User: A single tyrosine sits on a loop at the edge of a leucine-rich patch on this target, a methyltransferase domain protein from unclassified Candidatus Hydrogenedentes. The starting design is a 93-residue minibinder with three helices.

Target: MHKSTDLPDDRDTLDAVGATYAKNAPQDRVIRELIARTFEPHLNTAMRGLQLGFAEGVDTRLIAPKVARLDVVEGSRAFYEAGLRSGLANTVFHHALFETFLPALSDGAYDAVFVIYVLEHVQDPPGLLQLARRVLSPSGRLFIVVPNARALSRQLALRMGLLSSLYDLTENDLNHGHRRVYDRSSLARDIETAHLRIVEEGGIMLKILSDFQLNTLIEQGILGSGQIDGLYRLGFDYPDLCGSLYAVCEV

Starting binder: SSKKMQEQFKVLEGMVGEYMEEHREEIEKKLPGMSPPLYDVINFVFVTQALAYVKQKGLDPKNPEDREEVEKVLKKLFPILIDVIKDVLKQQS

The predicted pose of the binder on its target:
Amino acid sequence: MHKSTDLPDDRDTLDAVGATYAKNAPQDRVIRELIARTFEPHLNTAMRGLQLGFAEGVDTRLIAPKVARLDVVEGSRAFYEAGLRSGLANTVFHHALFETFLPALSDGAYDAVFVIYVLEHVQDPPGLLQLARRVLSPSGRLFIVVPNARALSRQLALRMGLLSSLYDLTENDLNHGHRRVYDRSSLARDIETAHLRIVEEGGIMLKILSDFQLNTLIEQGILGSGQIDGLYRLGFDYPDLCGSLYAVCEV
Amino acid sequence: SSKKMQEQFKVLEGMVGEYMEEHREEIEKKLPGMSPPLYDVINFVFVTQALAYVKQKGLDPKNPEDREEVEKVLKKLFPILIDVIKDVLKQQS
Repeated sequence: MHKSTDLPDDRDTLDAVGATYAKNAPQDRVIRELIARTFEPHLNTAMRGLQLGFAEGVDTRLIAPKVARLDVVEGSRAFYEAGLRSGLANTVFHHALFETFLPALSDGAYDAVFVIYVLEHVQDPPGLLQLARRVLSPSGRLFIVVPNARALSRQLALRMGLLSSLYDLTENDLNHGHRRVYDRSSLARDIETAHLRIVEEGGIMLKILSDFQLNTLIEQGILGSGQIDGLYRLGFDYPDLCGSLYAVCEV
Repeated sequence: SSKKMQEQFKVLEGMVGEYMEEHREEIEKKLPGMSPPLYDVINFVFVTQALAYVKQKGLDPKNPEDREEVEKVLKKLFPILIDVIKDVLKQQS
């Protein structure tokens, strides 16, 4: 695994990825709402929060009121500027790279650190997690979300000949700035390498269709809140079929 | 349009429901101990995949010939979906 030593390249990559994510995608809004729902029981309004990344801010807008204050670090200028316009009273936005920002922070400064759809993009995931670990208070929690290589939609696509590999990077993955595709074991391995302990893990929302198909069904009113809630709850029983994997970790 | 796709979804939902009931014993045999909510997910996956196919090929599921083509796709998809579910259930044991 590469060390994160090429900061100028990382910033340019993050800006390109940020521009891609600026396209409003209904399935992305849905999954980020479910992520916030999944983490909510771990949060309280006394916590000092840190979030790595902003994207379109759906999860941020739902997380921010659940903590005392929230610092958000975003490498993309476009997403950083969108964050400044968000209107979140308890939130401060920083235009910086994670690898530059985290070492400047005090040990134990945060009670909640959110690493949502970040590890698939960075050069050194265990290294980033170690940096995040240092800034966690003794009772603090680290919240991780990554895409799942083994989602039902991807396993169906593989068996239908529409996807050549679950783990090789596709052209679309590279265009979105992905450097790897996680499954449950590889996520756990990176967490353990960073000397973090998993206190809760699983999947978020049973992923029955591709992102494109989900967007179509949501836009057409076929996939509504009831179906989404059902898929979310079933994800508890079938984490390997979910579109996203999560872990809640402690020091 | 939204209304047209919702009508197609409803037709396909009926079609798939008949298919799933016809194969209920086979499903229960291949996936023993499967929960009722997972059975509903399998049904929903079939409906949504059938809808995607209909849209891709410009088919009308109310048309008998197009309906027959959709049924052939379901027969092809059935063993694939069942195998994926079976693999996942084995990994959880």

How should I read the comparisons?

Advisor: Every structure and outcome here is computed, and no affinity is measured. Each mutant is compared with the working design, the best so far. Mutations are always in the binder, and the residues they contact, such as that tyrosine, Tyr238, are the target's.

User: What does glutamate 71 to arginine do? Glu71, in helix 3, has no steady target contact.

Advisor: Predicted affinity is essentially unchanged. Arginine finds no partner either, which probably explains why reversing the charge matters so little. Glu71 stays.

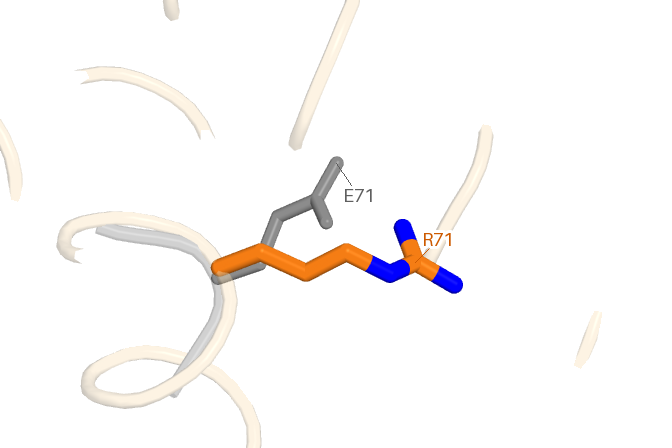
Glutamate 71 to arginine, with no target residue near enough to draw; close-ups show old side chains gray, new ones orange and target residues blue. Dashes in these pictures mark polar contacts in a single prediction; a bond that most other predictions lack is treated as absent in the text.

User: How about leucine 38 to arginine, alanine 52 to serine and glutamine 92 to threonine? Leu38 rests against Tyr238, Ala52 grazes Gln213, and Gln92 brushes Asp237, Tyr238 and Pro239.

Advisor: This mutant is less likely to bind, by the model, and is dropped. It has no reliable placement on the target. Putting a charge where leucine meets an aromatic ring is a plausible cause, though the mutations aren't separated.

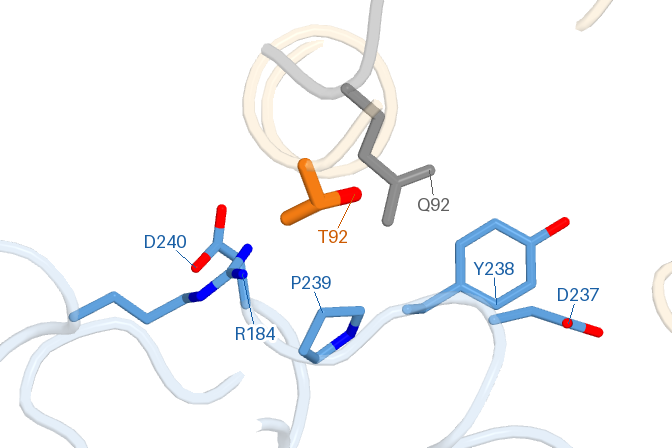
Glutamine 92 to threonine, with target Asp237, Tyr238 and Pro239.

User: And serine 1 to glycine? Ser1 only skims Gln220.

Advisor: Predicted binding holds steady, so Ser1 remains. Glycine skims Gln220 too, while the binder's Ser2 loses a hydrogen bond to that residue's backbone. This tip seems to contribute little.

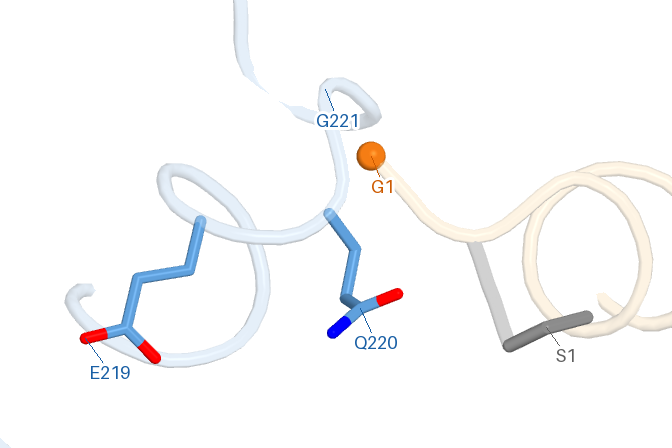
Serine 1 to glycine, near target Gln220.

User: Take leucine 38 to lysine, valine 41 to tyrosine and valine 84 to histidine. Leu38 contacts Tyr238, Val41 contacts Leu206, and Val84 lies against Gln155, Leu156 and Arg159.

Advisor: Together they are expected to hurt, and none is kept. No convincing complex emerges. Each puts a larger, more polar side chain on a largely hydrophobic surface, so any could be responsible.

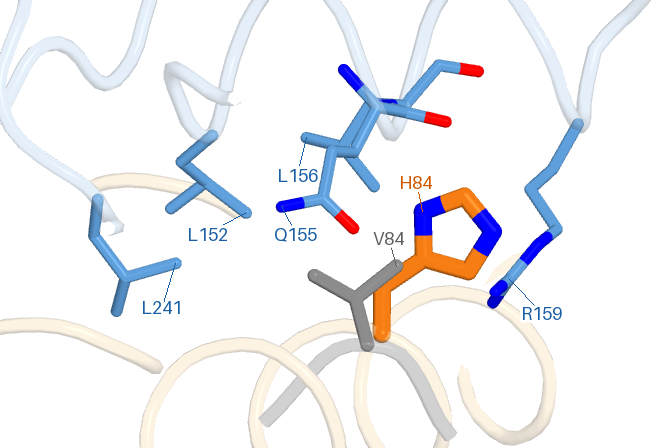
Valine 84 to histidine, with target Gln155, Leu156 and Arg159.

User: What about arginine 24 to lysine, serine 35 to proline and valine 45 to isoleucine? Arg24 is off the interface, Ser35 hydrogen-bonds to Tyr238, and Val45 touches Ile208.

Advisor: Predicted affinity increases, and this becomes the working design. Ile45 reaches Leu156 as well as Ile208, and the binder's Val41 gains Ile208, although Val84 loses Gln155. Pro35 only grazes Tyr238, and Lys24 stays clear. Fuller hydrophobic packing may outweigh the lost hydrogen bond.

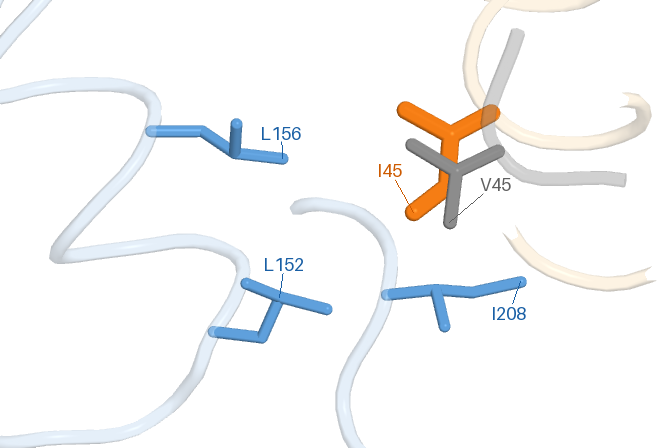
Valine 45 to isoleucine, with target Leu152, Leu156 and Ile208.

User: Consider serine 2 to glycine, isoleucine 42 to phenylalanine and glutamate 65 to alanine. Ser2 hydrogen-bonds with Gln220, while the others make no lasting contact.

Advisor: The combination is predicted to boost binding and is carried forward. Gly2 retains a backbone hydrogen bond to Gln220, and Phe42 and Ala65 remain out of contact. The binder's Gln49 now meets Leu156 and Met160 and hydrogen-bonds to Gln213, while Ile45 loses Leu156. The benefit may come indirectly, from a shift in helix 2.

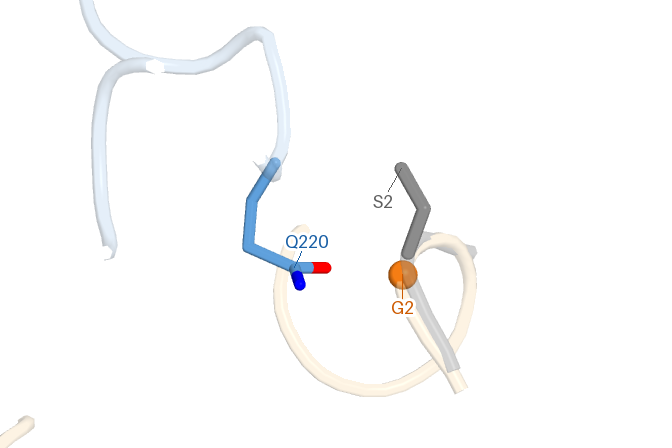
Serine 2 to glycine, beside target Gln220.

User: What happens with glycine 2 to alanine, leucine 81 to alanine and glutamine 92 to glutamate? Gly2 bonds to Gln220, Leu81 contacts Leu156, and Gln92 now leans on Tyr238.

Advisor: Predicted affinity decreases sharply, so these are discarded. Ala2 keeps its bond and nestles against Gln220, but Ala81 loses the target and Glu92 merely brushes Asp237. The binder's Phe44 loses Leu217, and Ile45 trades Ile208 for Leu156. A cavity at 81 or repulsion between Glu92 and Asp237 could be unsettling the fit.

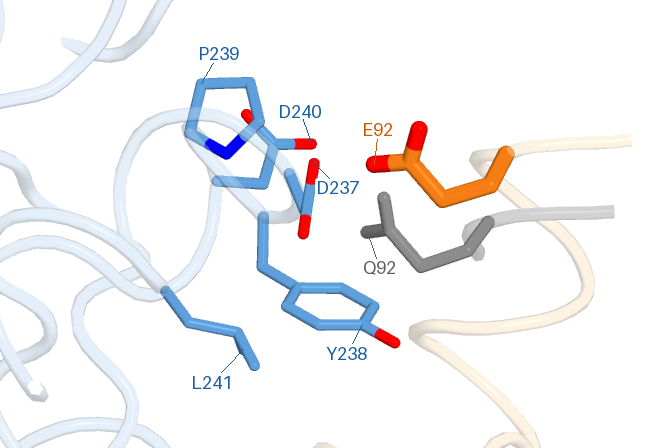
Glutamine 92 to glutamate, with target Asp237, Tyr238 and Asp240.

User: And proline 37 to valine with leucine 81 to isoleucine? Pro37 sits against Leu234, and Leu81 against Leu156.

Advisor: The pair is expected to hurt and isn't adopted. Val37 still meets Leu234, but Ile81 hardly reaches Leu156. The binder's Val41 loses Leu206, and Gln91 loses hydrogen bonds to Arg150 and Gln155. Both replacements are hydrophobic, so shape may be the issue.

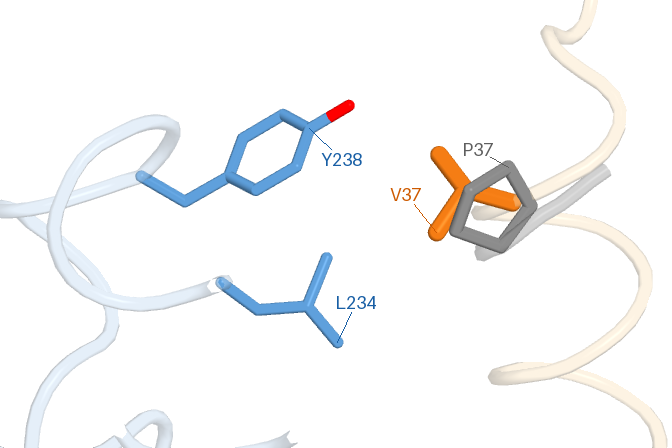
Proline 37 to valine, with target Leu234 and Tyr238.

User: What of phenylalanine 44 to tyrosine, glutamine 49 to alanine and tyrosine 53 to glutamate? Phe44 lies among Ile208, Leu217 and Leu223. Gln49 touches Leu156 and Met160 and bonds to Gln213, and Tyr53 touches Met160.

Advisor: By the model, this mutant is far less likely to bind, and it is set aside. Its position on the target is uncertain. It adds a hydroxyl to a greasy pocket, removes a hydrogen bond and swaps a ring for a charge, and any of these could be costly.

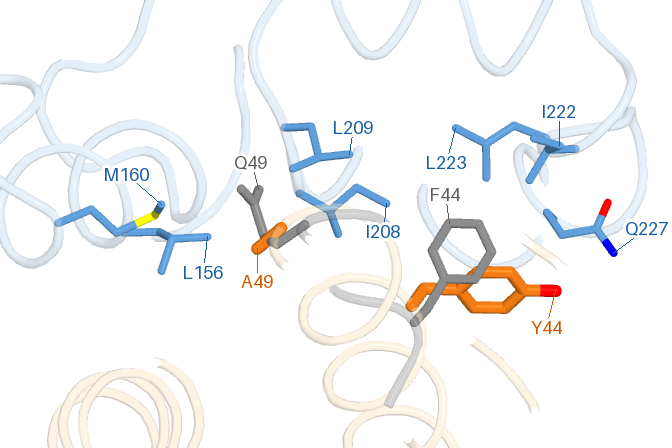
Phenylalanine 44 to tyrosine and glutamine 49 to alanine, with target Leu156, Met160, Ile208 and Leu223.

User: How do phenylalanine 9 to leucine, glutamine 56 to lysine and glutamine 92 to leucine fare? Phe9 contacts Ile222, Gln56 has no steady partner, and Gln92 contacts Tyr238.

Advisor: They are predicted to diminish binding, so the working design stands. Both leucines keep the old partners, and Lys56 finds none. The binder's Asp83 gains contact with Arg159, while Leu81 loses Leu156. Leu9 may cover Ile222 less well than a ring, but the contacts don't settle it.

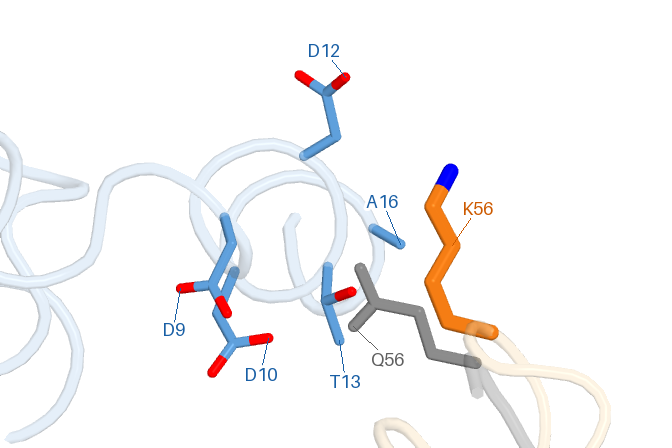
Glutamine 56 to lysine, with target Asp9, Asp10 and Asp12.

User: What about glutamine 49 to glutamate alone? Gln49 touches Leu156 and Met160 and hydrogen-bonds to Gln213.

Advisor: This one is expected to help, and it is kept. Glu49 retains Met160 and the Gln213 bond but leaves Leu156. The binder's Tyr53 and Leu81 also lose Met160 and Leu156, respectively. A carboxylate may accept the hydrogen bond more strongly than an amide, offsetting the lost packing.

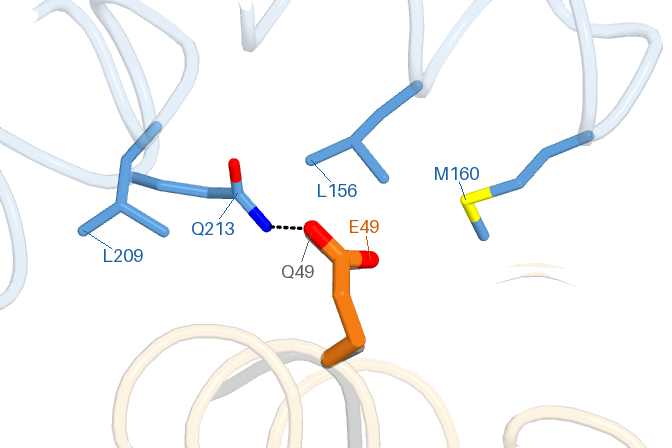
Glutamine 49 to glutamate, with target Leu156, Met160 and Gln213.

User: And glutamine 6 to arginine? Gln6 bonds to the backbone of Gln220 and touches Ile222.

Advisor: Predicted affinity hardly moves, and Gln6 stays. Arginine preserves both interactions and adds packing against Gln220. The binder's Phe44 gains Leu209 and Ile222, while Gly2 loses its bond and Met5 loses Ile222. Either long hydrogen-bond donor apparently serves.

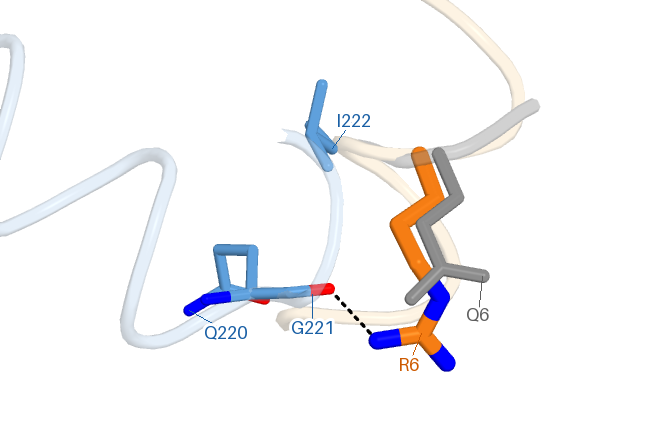
Glutamine 6 to arginine, with target Gln220, Gly221 and Ile222.

User: Suppose glutamine 6 to arginine comes with glycine 2 to serine and aspartate 83 to glycine? Gly2 and Gln6 bond to Gln220, and Asp83 forms a salt bridge with Arg159.

Advisor: The mutant is about as likely to bind, by the model, and isn't taken forward. Arg6 keeps glutamine's contacts, Ser2 only grazes Gln220, and Gly83 scarcely reaches Arg159. The binder's Val41 picks up Ile208. That salt bridge looks dispensable, perhaps because the binder's Asp87 also pairs with Arg159.

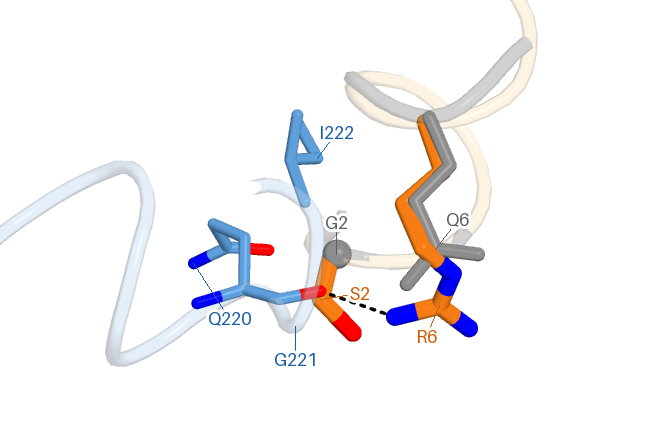
Glutamine 6 to arginine and glycine 2 to serine, with target Gln220 and Ile222.

User: What about methionine 5 to valine, threonine 48 to serine and aspartate 83 to alanine? Met5 spans Thr216, Gln220 and Ile222, Thr48 touches Leu209, and Asp83 pairs with Arg159.

Advisor: Predicted affinity increases, making this the working design. Val5 keeps only Gln220, Ser48 keeps Leu209, and Ala83 brushes Arg159. The binder's Gly2 loses its bond, but Phe9 gains Leu217, and Phe44 gains Leu209 and Ile222. Smaller neighbours may let these rings settle closer.

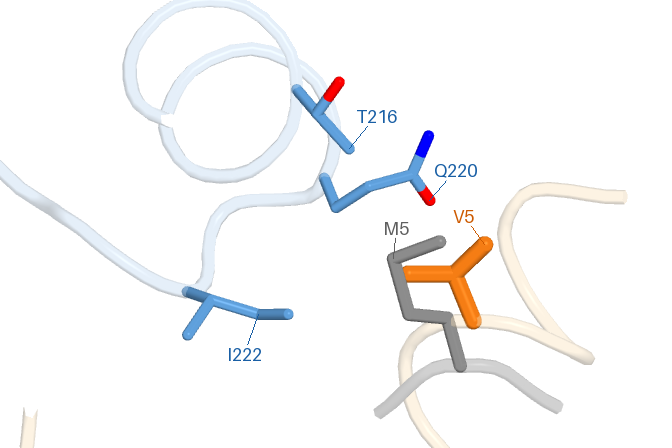
Methionine 5 to valine, with target Thr216, Gln220 and Ile222.

User: And leucine 31 to alanine with isoleucine 85 to methionine? Neither residue steadily touches the target.

Advisor: The pair is predicted to boost binding and is retained. Neither replacement makes steady contact, yet the binder's Phe42 and Ile45 gain Leu152, while Phe44 loses Leu209. Repacking within the binder may adjust how helix 2 sits.

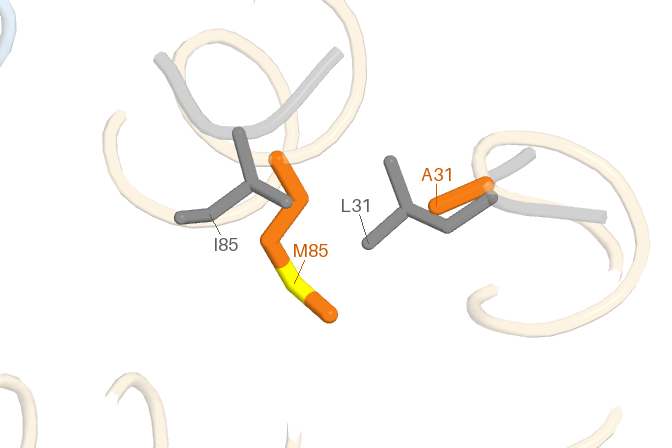
Leucine 31 to alanine and isoleucine 85 to methionine, with no target residue near enough to draw.

User: What does leucine 38 to aspartate do by itself? Leu38 still rests on Tyr238.

Advisor: Predicted affinity decreases steeply, so leucine stays. No dependable binding arrangement is found. Burying a charge beside the ring is probably costly, which also fits the mutants containing arginine or lysine here.

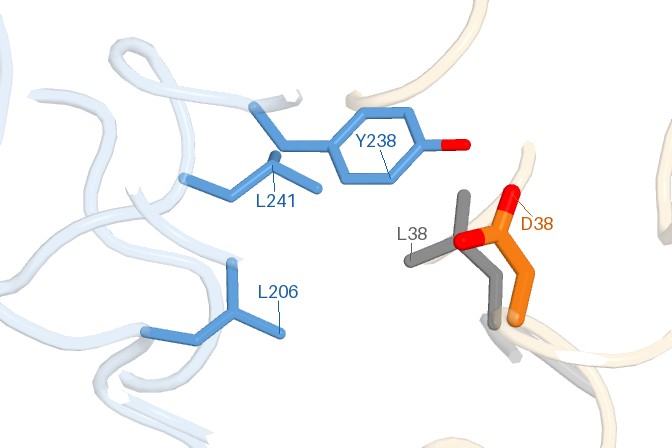
Leucine 38 to aspartate, with target Leu206, Tyr238 and Leu241.

User: How about histidine 23 to asparagine, valine 73 to alanine and glutamine 92 to leucine? Only Gln92 has a steady partner, Tyr238.

Advisor: Predicted binding is much the same, and they aren't kept. Leu92 maintains the Tyr238 contact, the other two stay off the interface, and the binder's Gln91 loses its Arg150 bond. Leu92 seems tolerated, suggesting the earlier decline involving it came from Leu9 or Lys56.

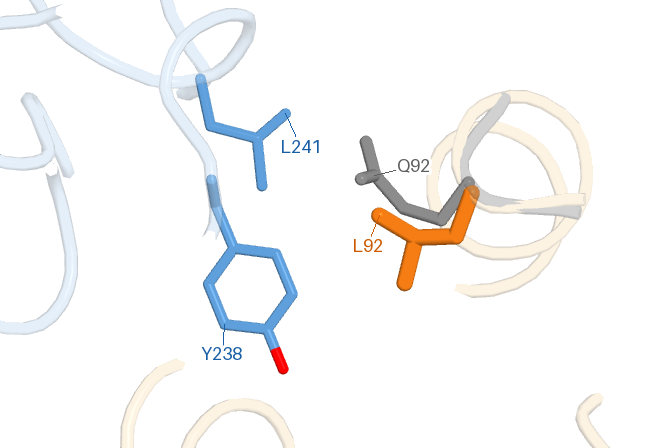
Glutamine 92 to leucine, with target Tyr238 and Leu241.

User: Which design comes out best, and what does this target want?

Advisor: The best is the working design that acquired Ala31 and Met85. By the model, it is far more likely to bind than the start.

Final binder: SGKKVQEQFKVLEGMVGEYMEEHKEEIEKKAPGMPPPLYDVFNFIFVSEALAYVKQKGLDPKNPADREEVEKVLKKLFPILIAVMKDVLKQQS

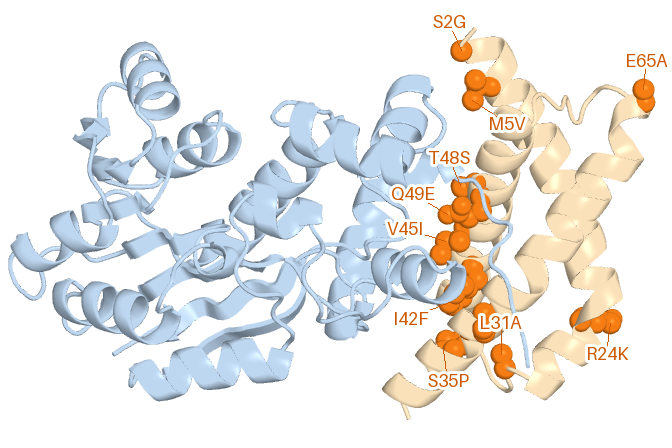
The final complex, with the target pale blue, the binder pale orange and side chains that differ from the start as orange spheres.

The predictions favor a hydrophobic face on helix 2. The binder's Leu38 covers Tyr238, Pro37 meets Leu234, and Val41 meets Leu206 and Ile208. Phe44 fills the pocket of Ile208, Leu217, Ile222 and Leu223, while Phe42 and Ile45 reach Leu152. Alongside, Phe9 contacts Ile222, Val84 contacts Leu156, and Val88 contacts Leu241.

Around the rim, they favor polar partners, most clearly glutamate at binder position 49 facing Gln213. The modelled complex also has Gln6 bonding to the Gln220 backbone, Asp87 pairing with Arg159, and Gln91 bonding to Arg150 and Gln155. Small side chains suit positions 5, 48 and 83, at least together.

Above all, the predictions argue against a charge at 38. With less certainty, since these mutations come in groups, they also discourage replacing Leu81, putting an acid at 92 near Asp237, and adding polar bulk at 41, 44 or 84.